# Reshaping a nanobody against an archaeal PIN domain

A phenylalanine lies amid the helices of this site, with tyrosines and a leucine nearby and an arginine-bearing loop to one side. It belongs to the target, a PIN domain-containing protein from a Euryarchaeota archaeon.

Target sequence: MPTKAVLDSNVFLFGFERPRSNSHRILEKLAAGELRGVVTDRIVREVIGYLRKYYGKDLAVQFRGYILSTCDLILEADLDVRSDLVFLVGEKDAGALAAARALGLARLVSTDRDFARAPERRTPREFLVELREKPAPSDE

Starting nanobody: DVQLVESGGGLVQPGGSLRLSCAASESISDFAVMAWYRQGPGEQRELVAVINSIIPDLYADSVKGRFTISRDNAKNMVYLLMSNLRPEDTAVYYCNRNKGEPWGQGTQVTVSS

This is the structural model for those sequences.
Amino acid sequence: MPTKAVLDSNVFLFGFERPRSNSHRILEKLAAGELRGVVTDRIVREVIGYLRKYYGKDLAVQFRGYILSTCDLILEADLDVRSDLVFLVGEKDAGALAAARALGLARLVSTDRDFARAPERRTPREFLVELREKPAPSDE
Amino acid sequence: DVQLVESGGGLVQPGGSLRLSCAASESISDFAVMAWYRQGPGEQRELVAVINSIIPDLYADSVKGRFTISRDNAKNMVYLLMSNLRPEDTAVYYCNRNKGEPWGQGTQVTVSS
């Protein structure tokens, strides 16, 4: 059974844009079926909005297909995004943390320091080390 | 700033082939995305093909099955192999990462009998 973790939008964006990053290695594991991601609808919108703006609609649509084939989608409307989570990590990030907790997932992968106060948070580098993988030289 | 220089355009008959080249001024090994665009007379620039490292190469519907994007990291080159060319493929072709870089001069492809 593949490892399952919530993946923040910056993992997809760094991984897409930087082929020698730790985030990229995570995206390769998703493509290989060695990892199963969990994303919220907000995470999908953020990734796709960025890609549409900088790379155009067709690429954004194809990358959405990649996300939806490799990740489970959780709608924030279906989550109890409690005010204590909003206070802990901020309004835009609370949904991802709520998804991790609702699914009992130990790990939320993000390069964003706003998640540093959440015990579930792993950087891409930390996550790869926990999977017993050799991380890339990059800092993330 | 990376500089991208397009070449390989020309005049070709319908059904013909051309290979466009994009020479980069620095290593492309770290470029996750390289893309070809084209702009016909009086038209907006449109995406033609994208090569990247995670998802399958993407092509505009109008060129699927006829065009192939590829890269050679050792030579710092990106290519667009165009086959079975049609008059509607007539345009100036540009390569770019679409990350705020200035557009190059492009290379003209003209498909005419």

All structures and binding effects here were computed, and only experiments could confirm them. Residues are numbered sequentially along each chain, without an antibody numbering scheme.

At the start, the binder's CDR1 lay against target F16, E17, R20 and Y55. CDR2 covered a helical surface including target F16, L27, F63 and Y66, while CDR3 reached target E17, Y54 and Y55. Each round changed the best binder so far, the incumbent.

## Round 1: I55L

With I55L in CDR2, the modelled interaction became much stronger. Like isoleucine, leucine packed against target Q62, F63 and Y66, but its neighbour, binder I54, gained contact with target F16 and E28. Moving the side-chain branch away from the backbone may have let the loop settle more snugly. L55 was carried forward.

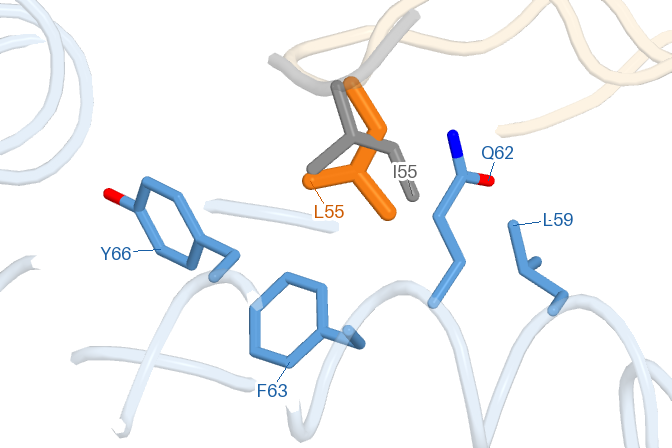
The I55L swap beside target L59, Q62, F63 and Y66, with the old side chain gray, the new one orange and target residues blue. Each close-up shows one of several predicted models, with close polar atoms joined by dashes; the description keeps to bonds found in a majority of the models.

## Round 2: L58N

L58N, also in CDR2, ranked far lower. Leucine had rested against target D58, whereas asparagine hydrogen-bonded to target Q62, and binder L55 picked up target L59. An exposed hydrogen bond competes with water, so it probably repaid little of the lost nonpolar packing. L58 stayed.

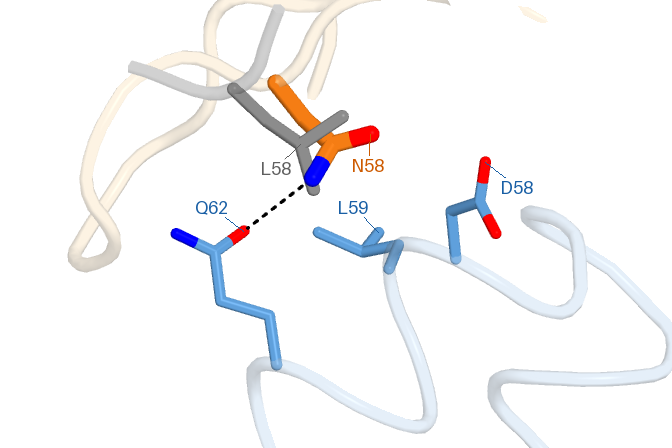
L58N with target D58, L59 and Q62.

## Round 3: A32G

The CDR1 swap A32G strengthened the modelled interaction. Alanine had touched target F16, E17 and Y55; glycine instead made a backbone-to-backbone hydrogen bond with E17. Binder D30 moved its salt bridge from target R20 to R18 and bonded to the R20 backbone.

Removing the methyl group apparently let the two backbones approach, outweighing the loss of binder I54's contact with target E28 and binder P56's hydrogen bond to target Q62. This design became the incumbent.

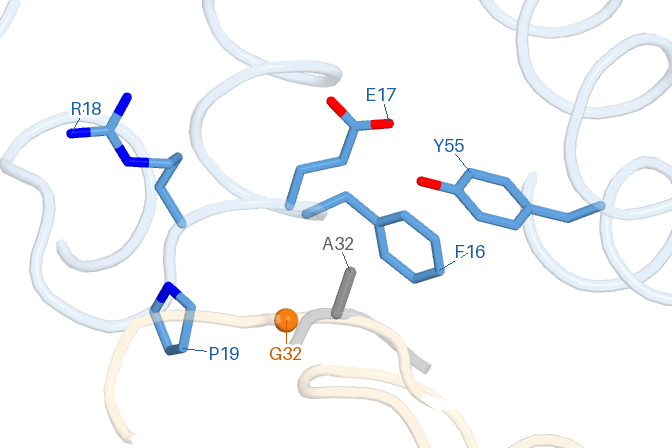
A32G with target F16, E17, R18, P19 and Y55.

## Round 4: D30Y, G32I, I54V

Together, D30Y and G32I in CDR1 and I54V in CDR2 ranked far lower. No reliable binding pose emerged, so the new contacts are unknown. The swaps removed the charge facing target R18, put bulk where glycine met target E17, and shortened the side chain lying on target F16, H24, L27 and Y66. Any of these could have hurt, and none was kept.

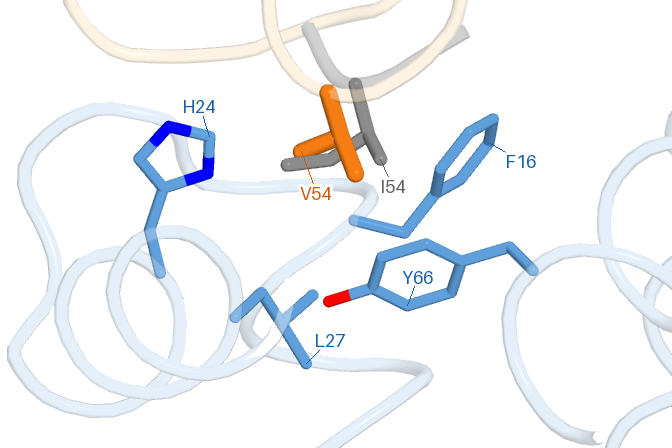
I54V with target F16, H24, L27 and Y66.

## Round 5: S29A

S29A in CDR1 left the ranking essentially unchanged. Serine had hydrogen-bonded to target R20, while alanine only grazed P19 and R20. That bond therefore seemed to be worth little, and the incumbent remained.

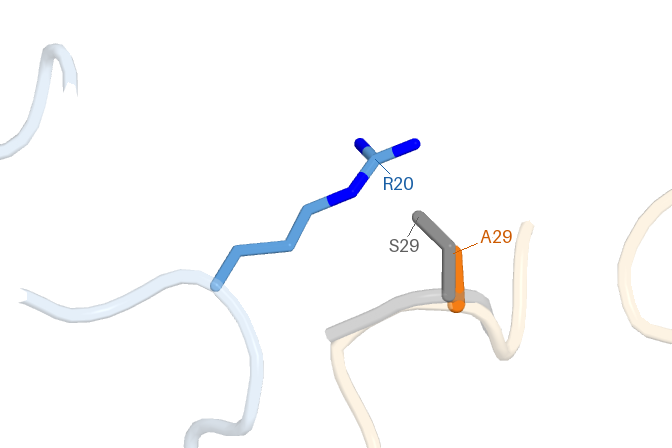
S29A with target R20.

## Round 6: S29N, R97Q, N98D

Combining S29N in CDR1 with R97Q and N98D in CDR3 made the modelled interaction much weaker. Binder N29 lay against target R20 without serine's hydrogen bond, and Q97 lost arginine's faint contact with target Y54 and Y55. Binder D98 packed on Y55 but brought a negative charge close to target E17.

Repulsion is a plausible cause, though it was not isolated: the salt bridge from binder D30 to target R18 also disappeared, as did packing by binder S53 and K99. The swaps were dropped.

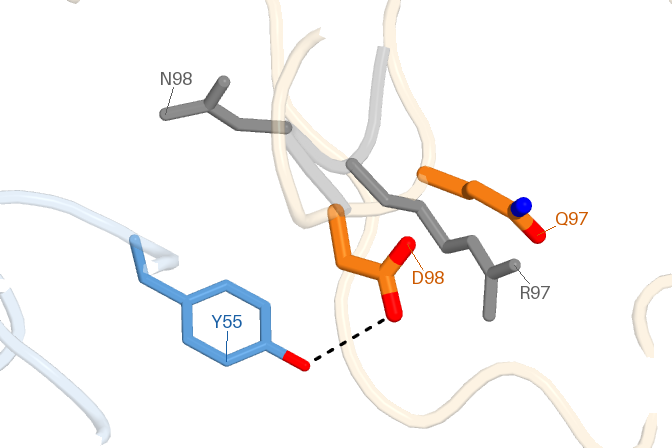
N98D and R97Q with target Y55, the old binder laid onto the new pose.

## Round 7: D30Y, F31N, I54Y

A variant with D30Y and F31N in CDR1 and I54Y in CDR2 ranked far below the incumbent. It could not be placed on the target with confidence. Binder F31 had only brushed target E17 and P19, so the likelier suspects were the lost aspartate facing R18 and the large ring introduced near F16 and L27. All were discarded.

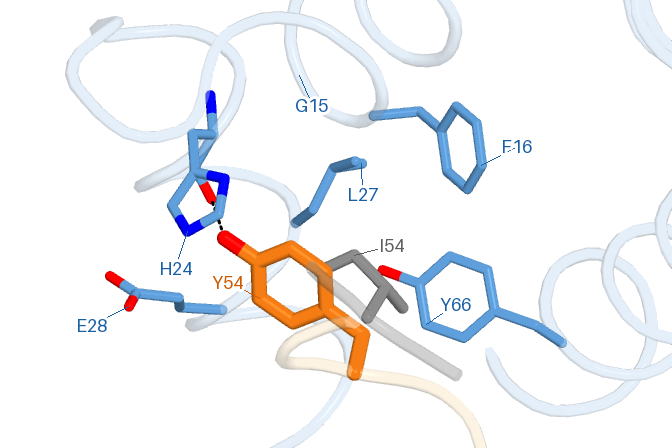
I54Y with target G15, F16, H24, L27, E28 and Y66.

## Round 8: L58F

L58F in CDR2 greatly weakened the modelled interaction. In the incumbent, leucine touched target D58, L59 and Q62; phenylalanine kept D58 and Q62 but missed L59. That modest difference hardly explains so large a fall. With asparagine also faring poorly, the position appeared to need leucine's shape as well as its nonpolar character, and L58 was retained.

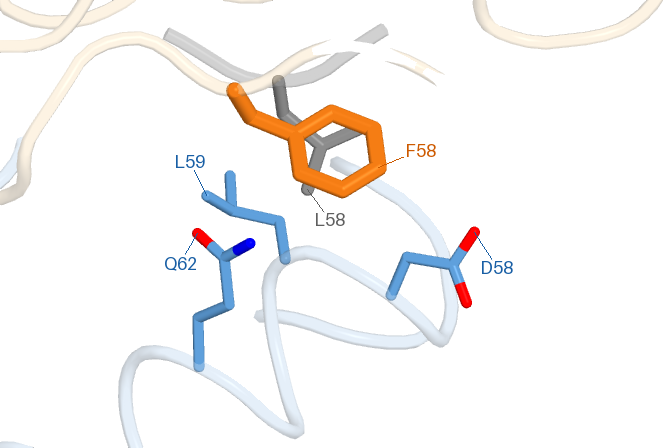
L58F with target D58, L59 and Q62.

## Round 9: F31V, I54L, G100N

F31V, I54L and G100N, one in each CDR, ranked higher as a set. Binder V31 stayed at the fringe, and L54 held target F16, L27 and Y66 while releasing H24. N100 reached target Y54, where glycine had made no lasting contact. Binder N98 settled against target Y54 and Y55, and P56 regained its backbone hydrogen bond to target Q62.

The salt bridges from binder D30 to target R18 and binder K99 to target E17 were lost, along with a hydrogen bond from binder S53 to the target F16 backbone. Better tyrosine packing may have compensated, but no single swap can be credited. All three were carried forward.

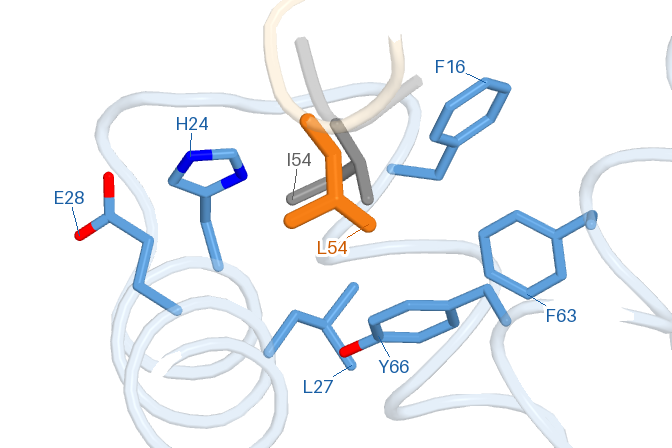
I54L with target F16, H24, L27, E28, F63 and Y66.

## Round 10: D30K, V33N, P56G

With D30K and V33N in CDR1 and P56G in CDR2, the ranking fell steeply. Lysine barely reached the target loop that aspartate had engaged, as might be expected beside R18 and R20. Binder N33 kept target Y55 but lost F16, and G56 gave up proline's backbone bond to target Q62.

Binder N52 and L54 also left target F16. Uncovering that ring probably cost more than the new contacts with target L59 and H24 returned. The incumbent held.

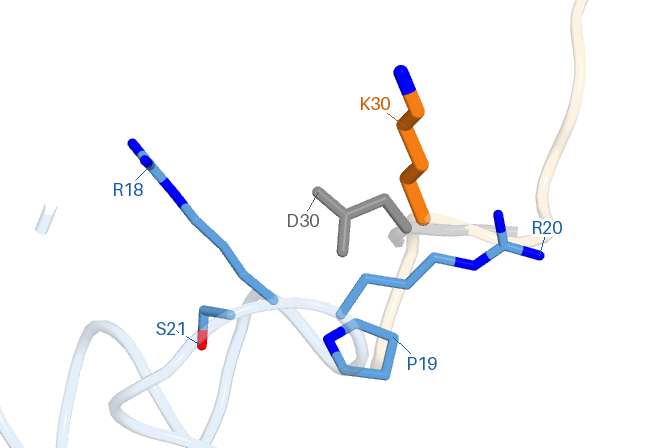
D30K with target R18, P19, R20 and S21.

## Round 11: G32T, N52H, N98T

The modelled interaction was much weaker with G32T, N52H and N98T, spread across the CDRs. Binder T32 touched target P19 but lacked glycine's backbone bond to E17. Binder D30 lost its hold on target R18 and the R20 backbone, although it formed a salt bridge with R20.

Binder H52 still met target F16, while T98 largely withdrew from target Y54 and Y55. A displaced CDR1 and looser CDR3 packing could both have contributed, and the set was dropped.

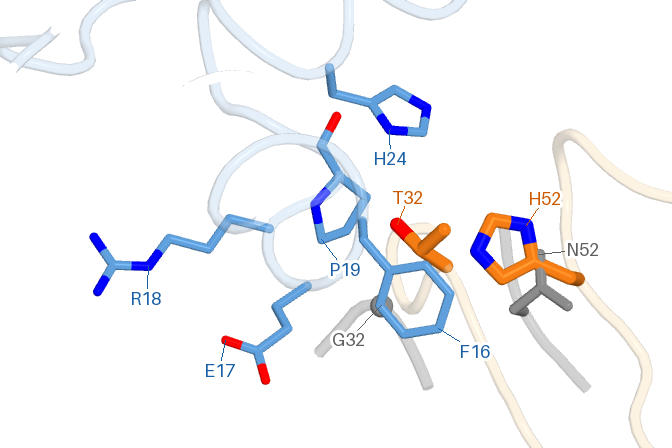
G32T and N52H with target F16, E17, R18, P19 and H24.

## Round 12: G32D, L54R, N98T

G32D, L54R and N98T, again one per CDR, ranked far lower. The model found no dependable pose. Judging from the incumbent, aspartate would have crowded the like-charged target E17, arginine would have brought charge among target F16, L27 and Y66, and threonine might have loosened the packing on target Y54 and Y55. None was adopted.

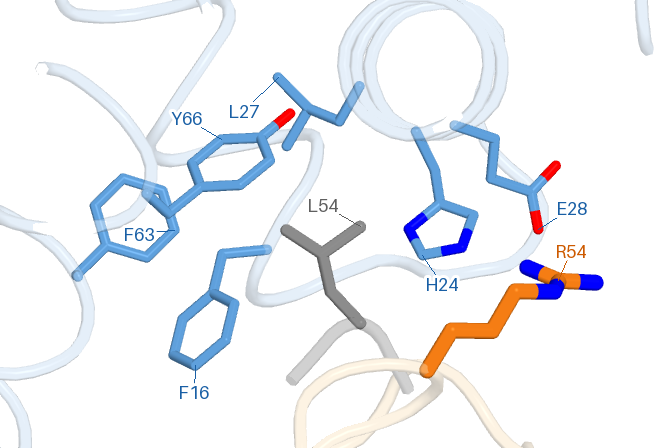
L54R with target F16, H24, L27, E28, F63 and Y66, the variant laid onto the earlier design's pose.

## Round 13: V33I, N52T, K99E

V33I in CDR1, N52T in CDR2 and K99E in CDR3 made the modelled interaction stronger. Isoleucine kept valine's contacts with target F16 and Y55 and extended to L59. Binder T52 stayed on target F16, and L54 recovered target H24.

Binder E99 lost lysine's packing on target Y54 but preserved the backbone-to-backbone bond to it. Fuller nonpolar packing is a reasonable explanation for the gain, although the swaps were not separated. This variant became the incumbent.

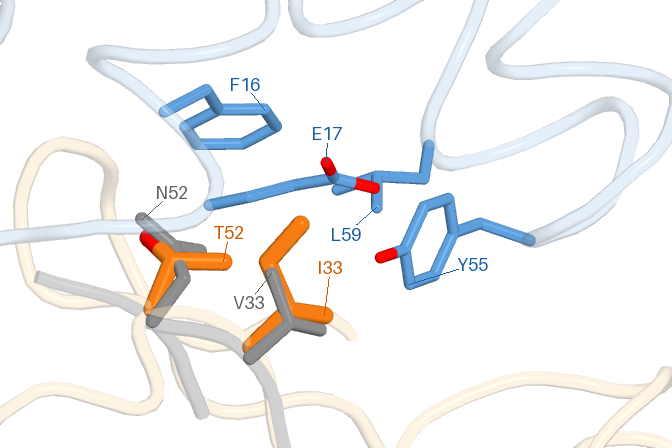
V33I and N52T with target F16, E17, Y55 and L59.

## Round 14: G32P, S53A, P56M

G32P in CDR1, with S53A and P56M in CDR2, lowered the ranking sharply. Proline, which has no backbone NH, packed on target F16 and E17 without glycine's hydrogen bond. Binder D30 slipped from target R18 and the R20 backbone, and I33 left target L59.

Binder A53 still touched target P19, and M56 spread over target Q62, F63 and Y66 while binder D57 took over the backbone bond to Q62. The added packing seemingly could not offset the disturbed CDR1, and the incumbent stood.

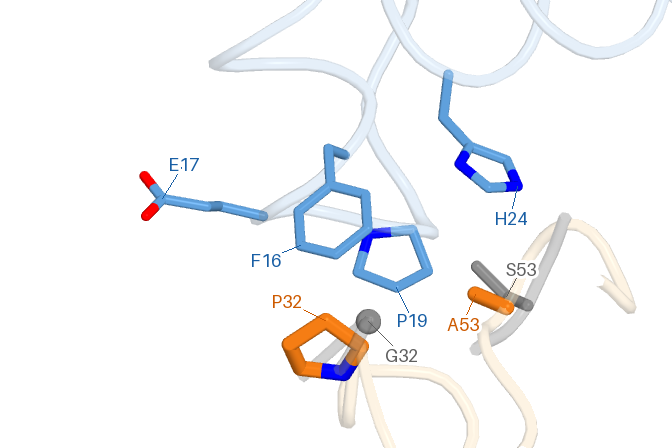
G32P and S53A with target F16, E17, P19 and H24.

## Round 15: E99Y

E99Y in CDR3 ranked about level with the incumbent. Tyrosine retained the backbone bond to target Y54 and added packing against that residue, suggesting that side-chain identity mattered little here. E99 was kept.

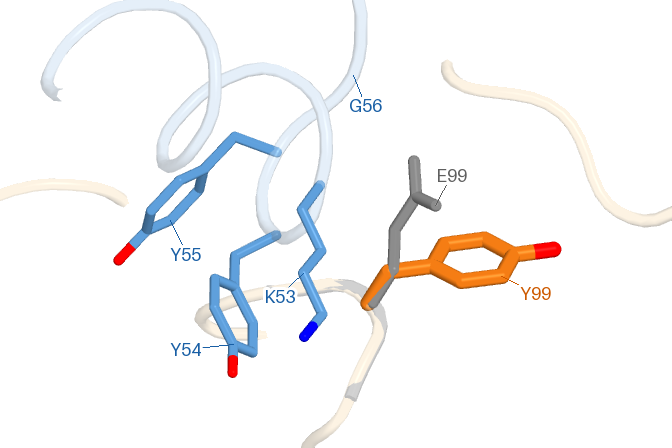
E99Y with target K53, Y54, Y55 and G56.

## What the predictions favor

The best design came from round 13. It carried F31V, A32G, V33I, N52T, I54L, I55L, K99E and G100N, ranked far higher than the start, and had a confidently predicted interface.

Final nanobody: DVQLVESGGGLVQPGGSLRLSCAASESISDVGIMAWYRQGPGEQRELVAVITSLLPDLYADSVKGRFTISRDNAKNMVYLLMSNLRPEDTAVYYCNRNENEPWGQGTQVTVSS

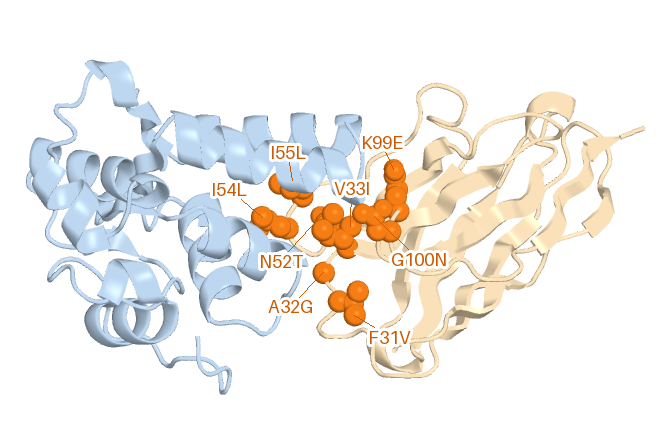
The final complex, with the target pale blue, the binder pale orange and side chains that differ from the start as orange spheres.

The predictions favor medium-sized aliphatic side chains across the target's helices. Binder I33, L54 and L55, joined by T52, surrounded target F16, with the leucines extending to L27, F63 and Y66. Binder L58 covered target D58, L59 and Q62. Single swaps supported leucine at binder positions 55 and 58 most directly.

Along the target's loop, the models favor glycine at binder position 32 for its backbone bond to E17, and aspartate at 30 facing R18 and R20. In CDR3, they favor neutral asparagines at 98 and 100 against target Y54 and Y55, while positions 29 and 99 of the binder looked more tolerant.

The clearest swaps to avoid were asparagine and phenylalanine at binder position 58. Evidence from combined swaps also argues, less firmly, against a side chain at 32, losing the acid at 30, a charged or aromatic residue at 54, and an acid at 98 near target E17.